The target is prolyl 4-hydroxylase 4 from Scleractinia, or possibly one domain of it.

Target sequence: MLAGNLSGLPWKLSEPVSLTKYTLNQKYELHFDSGFAIAGGRMKRDATFLVYLNSVLRGGETIFPCCLNNSDAEFPCVPNGKPLLKDICHQEEFLKVSPQARTCLVFFNHEEQGGELHLRSLHGSCPVVNQEKWIVQIWLHREPWGSGISDFW

The starting binder is a 90-residue minibinder: MEEEDENGVVVVRLNDDDEEALVVHPGRIRKYRVFIDLVGDDILLIAIVDEDGNILALLALLFEEDEDGNIEDATVEEITEEEFERLRRR

Folding the sequences together gives this model.
Amino acid sequence: MLAGNLSGLPWKLSEPVSLTKYTLNQKYELHFDSGFAIAGGRMKRDATFLVYLNSVLRGGETIFPCCLNNSDAEFPCVPNGKPLLKDICHQEEFLKVSPQARTCLVFFNHEEQGGELHLRSLHGSCPVVNQEKWIVQIWLHREPWGSGISDFW
Amino acid sequence: MEEEDENGVVVVRLNDDDEEALVVHPGRIRKYRVFIDLVGDDILLIAIVDEDGNILALLALLFEEDEDGNIEDATVEEITEEEFERLRRR
Repeated sequence: MLAGNLSGLPWKLSEPVSLTKYTLNQKYELHFDSGFAIAGGRMKRDATFLVYLNSVLRGGETIFPCCLNNSDAEFPCVPNGKPLLKDICHQEEFLKVSPQARTCLVFFNHEEQGGELHLRSLHGSCPVVNQEKWIVQIWLHREPWGSGISDFW
Repeated sequence: MEEEDENGVVVVRLNDDDEEALVVHPGRIRKYRVFIDLVGDDILLIAIVDEDGNILALLALLFEEDEDGNIEDATVEEITEEEFERLRRR
């Protein structure tokens, strides 16, 4: 029992852990893990912890097309202009993380102030080529205080 | 062995028997400890703790491998701190 929840913090706000398998040629197009405010609800996944369970030799990279040395990429990464993985997964200028067993990828989906969507958290999973890819994802939520708004799925 | 990007993505790799890793996000002050430990070849323990010592996640993944060492099936459960410590000690 995690009696330490008297702090009233993140594990109570966590959604069920995600276990995902990608098989040959499967991919996941570019997306944000967190959402925007809407009437009656907003999903705010403040941070994503992605654990790779196995190593994948070819393909299967987690790609962040807005995370590169080119500062001009920020504008093209707004949701209405998302490129397709087939057009970017082979390109070397984008941050790509290859799956390695027992490693954890951590990224923040919202700015430090807890409000604005962090556009550099745009990511996808490039197609797996000759292996299965297994991951666990943990989304930590943080409820804004003082506003009375609570965003959960 | 961390790959850091000034854009706020950090890769934490645990290549030895260290039971903790410091996750530092460039441009942010929040820090996390991530523990990943393989027990008995078929249970992966995962813990995430914030800088104040609050436990954010405690997980046990049970997985099965086929004849070639590929993961054939896996399940994940949230576990108690008592269960985590018991499994970790074995």

Everything below, from the structures to the verdicts on binding, is computed; nothing here has been measured in a lab.

Against the current lead, which for now is the starting design, the V12->L + E81->D mutant is predicted to lose on affinity. V12 sits in the binder's first strand, where its backbone hydrogen-bonds with the backbone of the target's C104. E81 is in the helix near the binder's far end and has no steady contact with the target. Both mutations are conservative: leucine is a slightly larger greasy side chain than valine, and aspartate keeps glutamate's negative charge on a shorter stem. With both in place, the model no longer gives a pose it can trust, so there are no new contacts to read and no clear reason for the drop. The starting design stays in front.

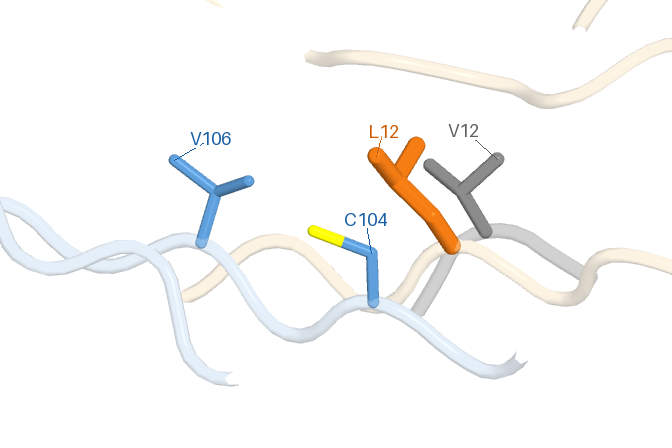
V12->L on the binder, with the old side chain in gray, the new one in orange and the target's C104 and V106 in blue. Here and below, any dashes link polar atoms that lie close in one sampled model; some don't hold up in repeat predictions, and the text doesn't count them.

Honestly, the I29->N + A57->S mutant looks like an improvement, at least in the predictions. I29 is in a binder loop and A57 in the fifth strand, and neither has a steady contact with the target beforehand. Afterward, N29 lightly brushes the target's E112 and S57 does the same with I138. Elsewhere, the binder's N7 gives up its hydrogen bond to the backbone of the target's L68. One plausible reason for the gain is that a small polar side chain suits a spot beside a charged residue better than greasy isoleucine does. The new contacts are faint, though, and the two mutations aren't separated. This mutant becomes the current lead.

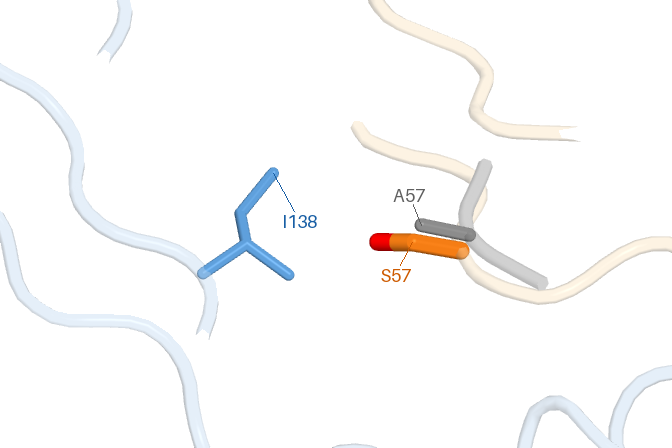
A57->S on the binder, beside the target's I138.

The V23->I + V76->Q variant of this binder is predicted to be a weaker binder than the current lead. V23, in the second strand, rests against the target's V106 and F108. As isoleucine it keeps V106, loses F108 and picks up F49. V76, in the sixth strand, lies against the target's V17. Glutamine stays there and adds a hydrogen bond to V17's backbone. Two more binder residues gain contacts as well, L58 with the target's L6 and F84 with its L2. On paper that is at least an even trade, so the contacts don't explain the loss. The lead is unchanged.

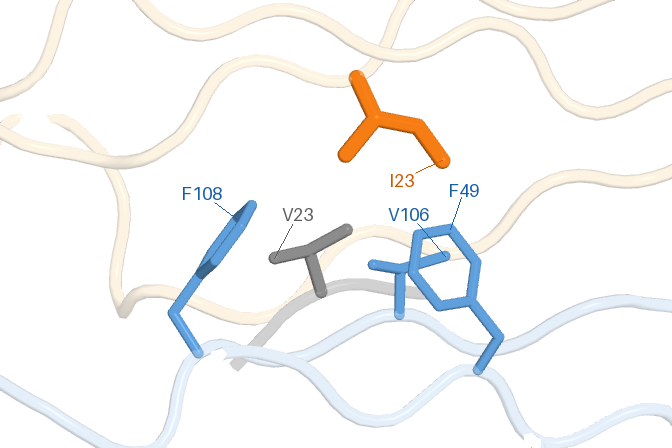
V23->I, with the old binder laid onto the new pose, near the target's F49, V106 and F108.

Binding of the binder after E20->N + T80->Y is predicted to be far worse than that of the current lead. E20, in the second strand, has no steady target contact before or after. T80, in a loop, sits against the target's L6, and tyrosine loses that contact. The whole pose shifts too. V11 and L14 find new neighbors among the target's R102, C104 and L105, while V23, L44 and L56 let go of V106, R102 and L140. Tyrosine is much bulkier than threonine, so it may simply not fit against L6, but the E20 mutation could also be to blame. The lead holds.

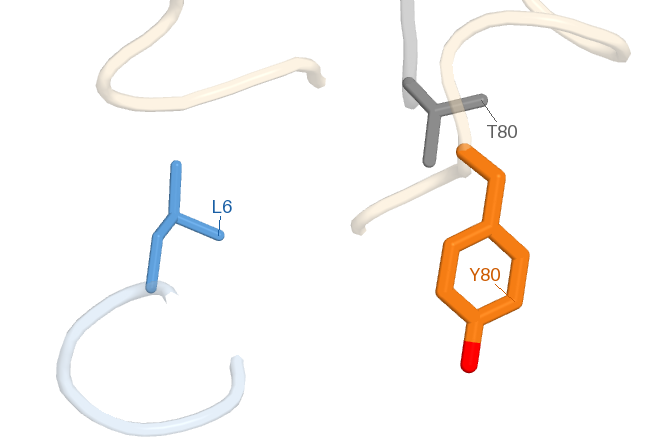
T80->Y on the binder, near the target's L6.

Against the current lead, the H25->A + R30->S mutant is predicted to lose heavily on affinity. H25 is a loop residue that rests against the target's F108 and H118. R30, at the third strand, forms a salt bridge with the target's D46, though it also sits near the like-charged R142. Alanine keeps only a stub of the histidine, and serine has no charge to offer D46. The model finds no reliable pose for the result. Losing the positive charge opposite D46 is a reasonable suspect, but the two mutations arrive together and can't be told apart. The lead stays put.

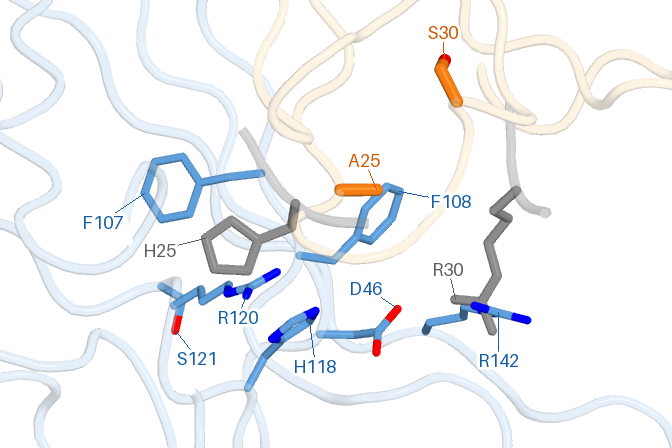
H25->A and R30->S on the binder, surrounded by the target's D46, F107, F108, H118, R120, S121 and R142.

Honestly, the L22->I + E81->M mutant looks like a step backward in the predictions. L22 is in the second strand and has no steady contact with the target, either as leucine or as isoleucine. E81, in the helix, only grazes the target's L2, and methionine loses even that. Methionine also swaps a negative charge for a greasy chain. None of this amounts to much at the interface, so the contacts leave the result unexplained. The cause may lie in the binder's own fold, which this comparison doesn't show. The lead carries on.

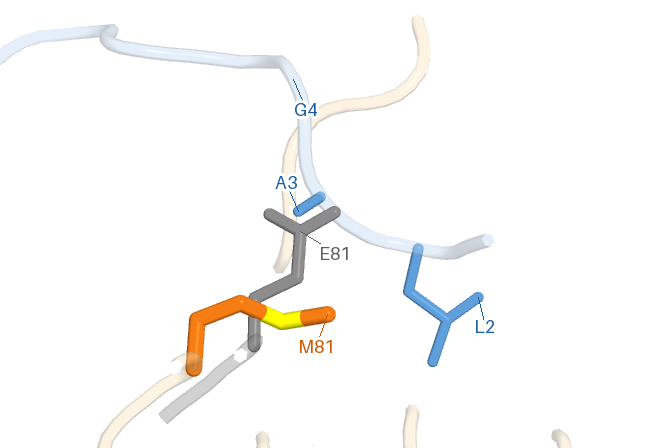
E81->M on the binder's helix, near the target's L2, A3 and G4.

The E19->A + L59->F variant of this binder is predicted to be a far weaker binder than the current lead. E19 is in a loop, away from any steady target contact. L59 is in the fifth strand, where it fits against the target's V17 and I138. Phenylalanine is still greasy, but its ring is larger, and the model can't place the mutant with any confidence. The likeliest reading is that the ring is too big for the space by V17 and I138, although E19->A hasn't been ruled out. The lead is unchanged.

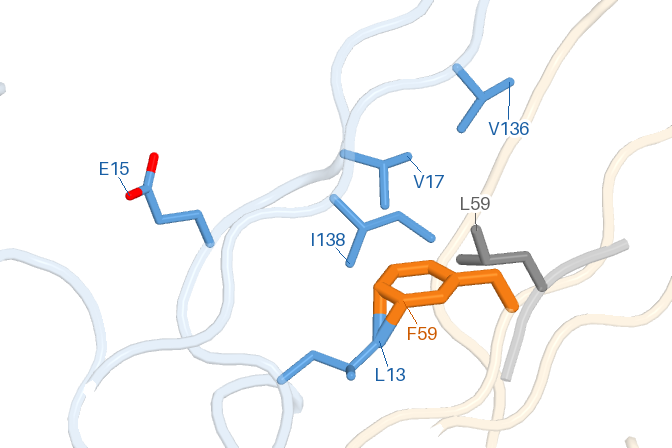
L59->F on the binder, near the target's L13, E15, V17, V136 and I138.

Binding of the binder after E20->R + E72->T is predicted to be far worse than that of the current lead. E20, in the second strand, has no steady contact with the target, and E72, in the sixth, just skims W134. Arginine reverses the charge at position 20, and threonine removes the one at 72. Once more there is no dependable pose. Since neither glutamate does much at the interface, the contacts can't say why the change costs so much. This is the second poor result that includes a mutation at E20, each time with a partner. The lead remains.

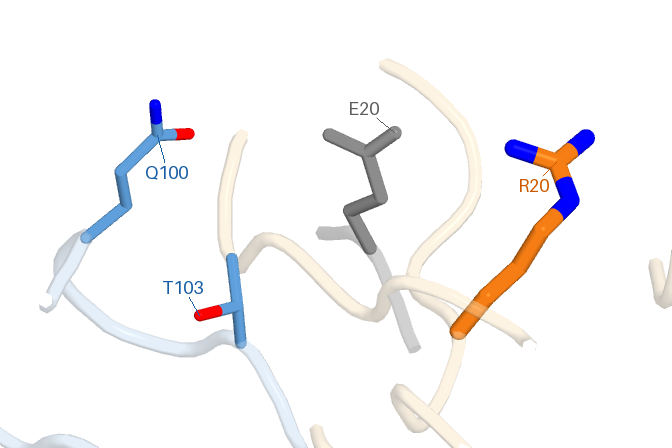
E20->R, with the mutant laid onto the earlier design's pose, near the target's Q100 and T103.

Against the current lead, the N7->R + E78->Q mutant is predicted to win on affinity. N7, in a loop just before the first strand, has no steady contact in the lead. As arginine it lies against the target's C67 and R120, and its backbone hydrogen-bonds with H118. E78, in the sixth strand, skims the target's E15, P16 and V17, and glutamine skims the same three plus W11. Nearby, R30 now rests on D46, and Y32 hydrogen-bonds to D46. Glutamine is neutral, so it may ease the repulsion between two negative charges at E15. How the gain divides between the two mutations is unknown. This mutant is the new lead.

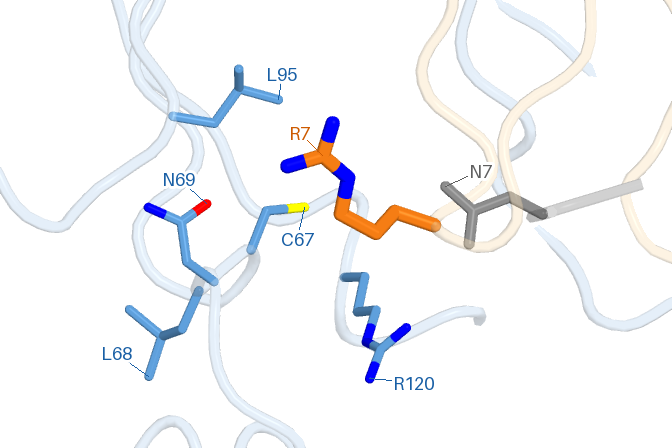
N7->R, with the old binder laid onto the new pose, near the target's C67, L68, N69, L95 and R120.

Honestly, the R7->L + L61->I mutant looks like a wash in the predictions. Leucine at position 7 only grazes the target's C67, H118 and R120, where arginine had firmer contacts and a backbone hydrogen bond. L61, in the fifth strand, sits against the target's L53 and V136, and isoleucine does exactly the same. G8 loses its backbone pairing with F108, V23 loses F108 and Y32 loses its hydrogen bond to D46, while N29 gains a backbone hydrogen bond to E112. That is more lost than won, so the contacts alone don't account for the tie. The lead keeps its place.

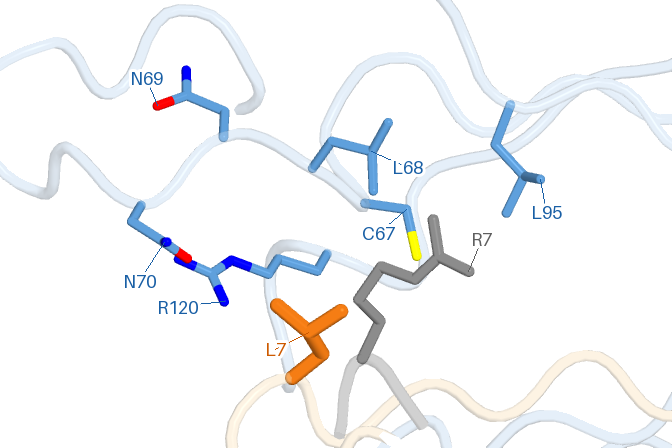
R7->L on the binder, near the target's C67, L68, N69, N70, L95 and R120.

The R13->H + E81->I variant of this binder is predicted to be a weaker binder than the current lead. R13, in a loop after the first strand, hydrogen-bonds to the target's Q100 and rests on both Q100 and T103. Histidine gives up Q100 and hydrogen-bonds to T103 instead. Position 81 has no steady target contact either way. R28 gains a good deal, including a salt bridge with D46, while R7 loses R120, G8 loses its pairing with F108 and V23 loses F108. With gains and losses this mixed, no single contact explains the result. The lead stands.

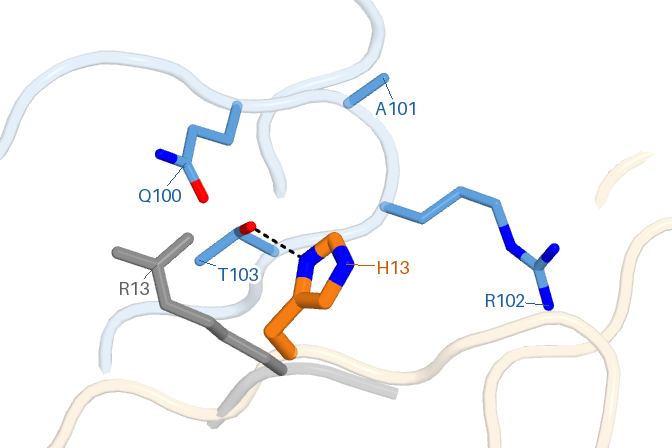
R13->H on the binder, near the target's Q100, A101, R102 and T103.

Binding of the binder after V12->M + I55->A is predicted to be on par with that of the current lead. Methionine keeps the backbone pairing with the target's C104 and adds side-chain contact with C104 and V106. I55, a loop residue, skims the target's G4, P10 and W11. Alanine skims L6 and P10 instead. V34, I36 and V76 pick up contacts, while R30 and Y32 each lose one with D46. Methionine is long, flexible and greasy, which may be why it can settle on this patch without disturbing the pairing. A tie isn't enough to replace the lead.

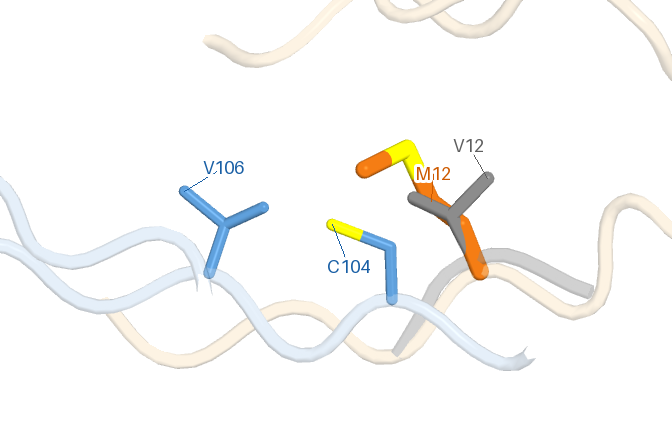
V12->M on the binder, near the target's C104 and V106.

Against the current lead, the N29->Y + D73->S mutant is predicted to lose on affinity. N29 rests on the target's E112. Tyrosine reaches much more: F108, E111, E112 and H118, plus a hydrogen bond to the backbone of H110. D73, in the sixth strand, skims W134 before and after. Yet R7 loses R120, V23 loses V106 and H25 loses F108. The large ring may be crowding its neighbors, so that one residue's new contacts come at the expense of others. It's a useful reminder that more contacts at one position don't guarantee a better design. The lead is unchanged.

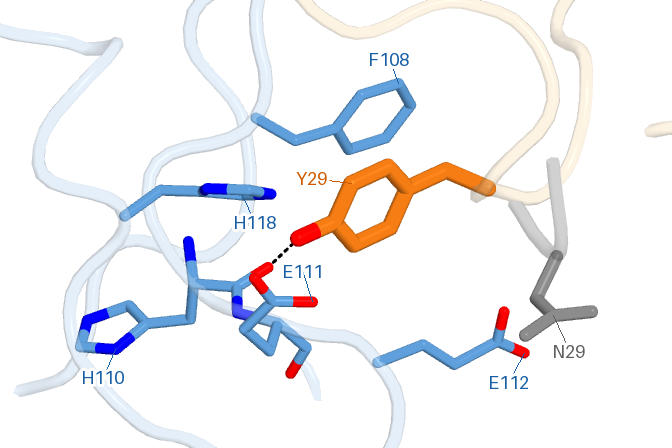
N29->Y, with the old binder laid onto the new pose, near the target's F108, H110, E111, E112 and H118.

Honestly, the L59->V + V76->A mutant looks like an improvement in the predictions. Both mutations trim a greasy side chain. V59 still sits against the target's V17 and I138, and A76 still touches V17. Around them, I48 gains L140, and S57 and Q78 each gain a hydrogen bond to S14. A fair inference is that smaller side chains let this edge of the binder settle more closely while staying greasy where the target is greasy. Which of the two matters more isn't known. This mutant takes over as the lead.

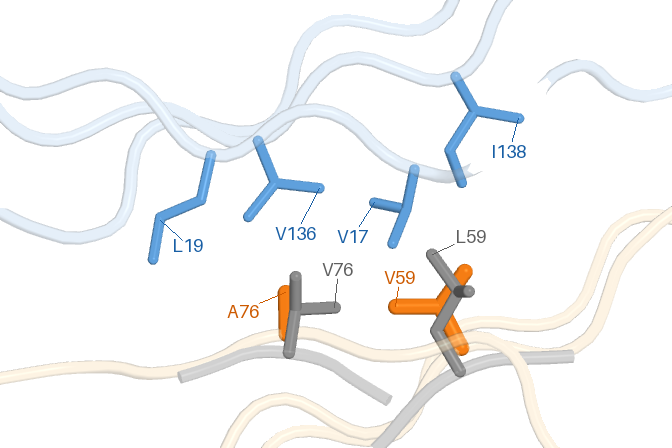
L59->V and V76->A on the binder, near the target's V17, L19, V136 and I138.

The R13->T + L61->I variant of this binder is predicted to be no different from the current lead in binding. Threonine still touches the target's T103 but loses arginine's hydrogen bond to Q100. Isoleucine at 61 again keeps both L53 and V136, as expected from a side chain of the same size and greasiness. A76 gains V136, while G8 loses its pairing with F108 and R30 its salt bridge with D46. Those losses don't show up in the ranking, and the contacts don't say why. The lead stays.

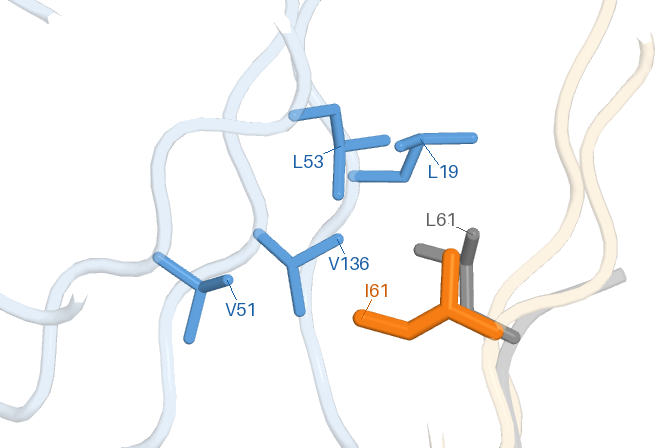
L61->I on the binder, near the target's L19, V51, L53 and V136.

Binding of the binder after H25->D + E77->K is predicted to be on par with that of the current lead. H25 rests on the target's F108 and E112 and hydrogen-bonds to the backbone of H110. Aspartate keeps F108, loses the hydrogen bond and puts a negative charge close to E112. E77, in the sixth strand, skims V17, and so does lysine. R30 also loses its contact with R142. Two like charges near each other should cost something, but any such cost isn't visible in the overall result. The lead is not replaced.

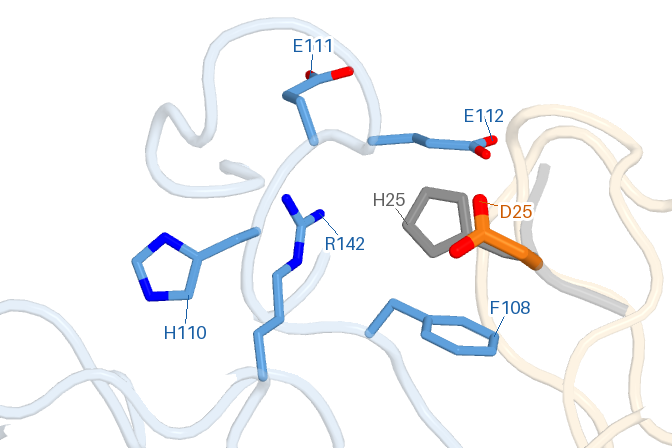
H25->D on the binder, near the target's F108, H110, E111, E112 and R142.

That leaves the L59->V + V76->A mutant as the best design overall. It carries six changes from the start: N7->R, I29->N, A57->S, L59->V, V76->A and E78->Q. It is predicted to bind far better than the starting design, in a pose the model is confident about.

Final design: MEEEDERGVVVVRLNDDDEEALVVHPGRNRKYRVFIDLVGDDILLIAIVDEDGNILSLVALLFEEDEDGNIEDATAEQITEEEFERLRRR

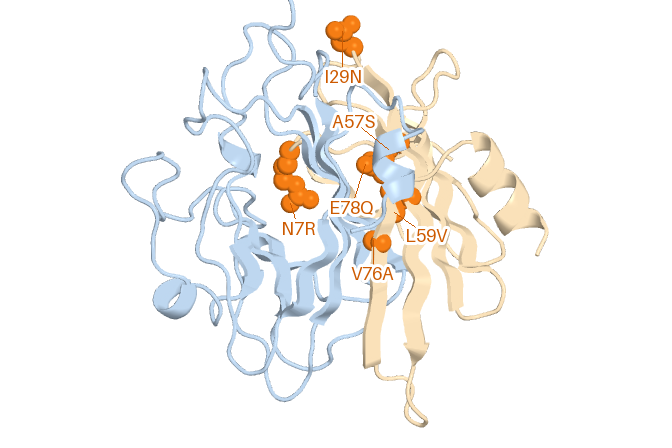
The whole final complex, with the target in pale blue, the binder in pale orange and the side chains that differ from the start as orange spheres.

So what does this target want from a binder, going by what the predictions favor? First, a greasy core built on strands. In the final model, V9 and V11 cover the target's F64, L95 and V97, while V10 and V12 pair by backbone with V106 and C104. Y32, V34, I46 and I48 cover F49, V51, I138 and L140. Position 12 tolerates methionine in one pairing, but leucine appears in a losing one.

Second, the right size along the edge. Position 59 wants a greasy side chain of modest bulk: valine is in a winning pair, phenylalanine in a badly losing one. Position 61 takes leucine or isoleucine equally well. Position 76 does well as alanine, in a winning pair, and less well as glutamine, in a losing one.

Third, polar and charged residues around the rim. R30 faces D46, and its loss coincides with a large drop, though H25 changes in the same mutant and the salt bridge disappears once without harm. Asparagine at 29 suits E112 better than tyrosine seems to. Serine at 57 and glutamine at 78 both reach S14. Arginine at 7 adds contacts, but leucine ties with it, so its charge may not be essential. Position 13 is similarly loose: threonine ties with arginine, while histidine sits in a losing pair.

Finally, what to avoid: large aromatic rings at 29, 59 and probably 80, and casual changes at E20 and E81. Those two glutamates hardly touch the target, yet every mutant that alters either one is predicted to be worse. Each had a partner mutation, so that is a reason for caution rather than a proven rule.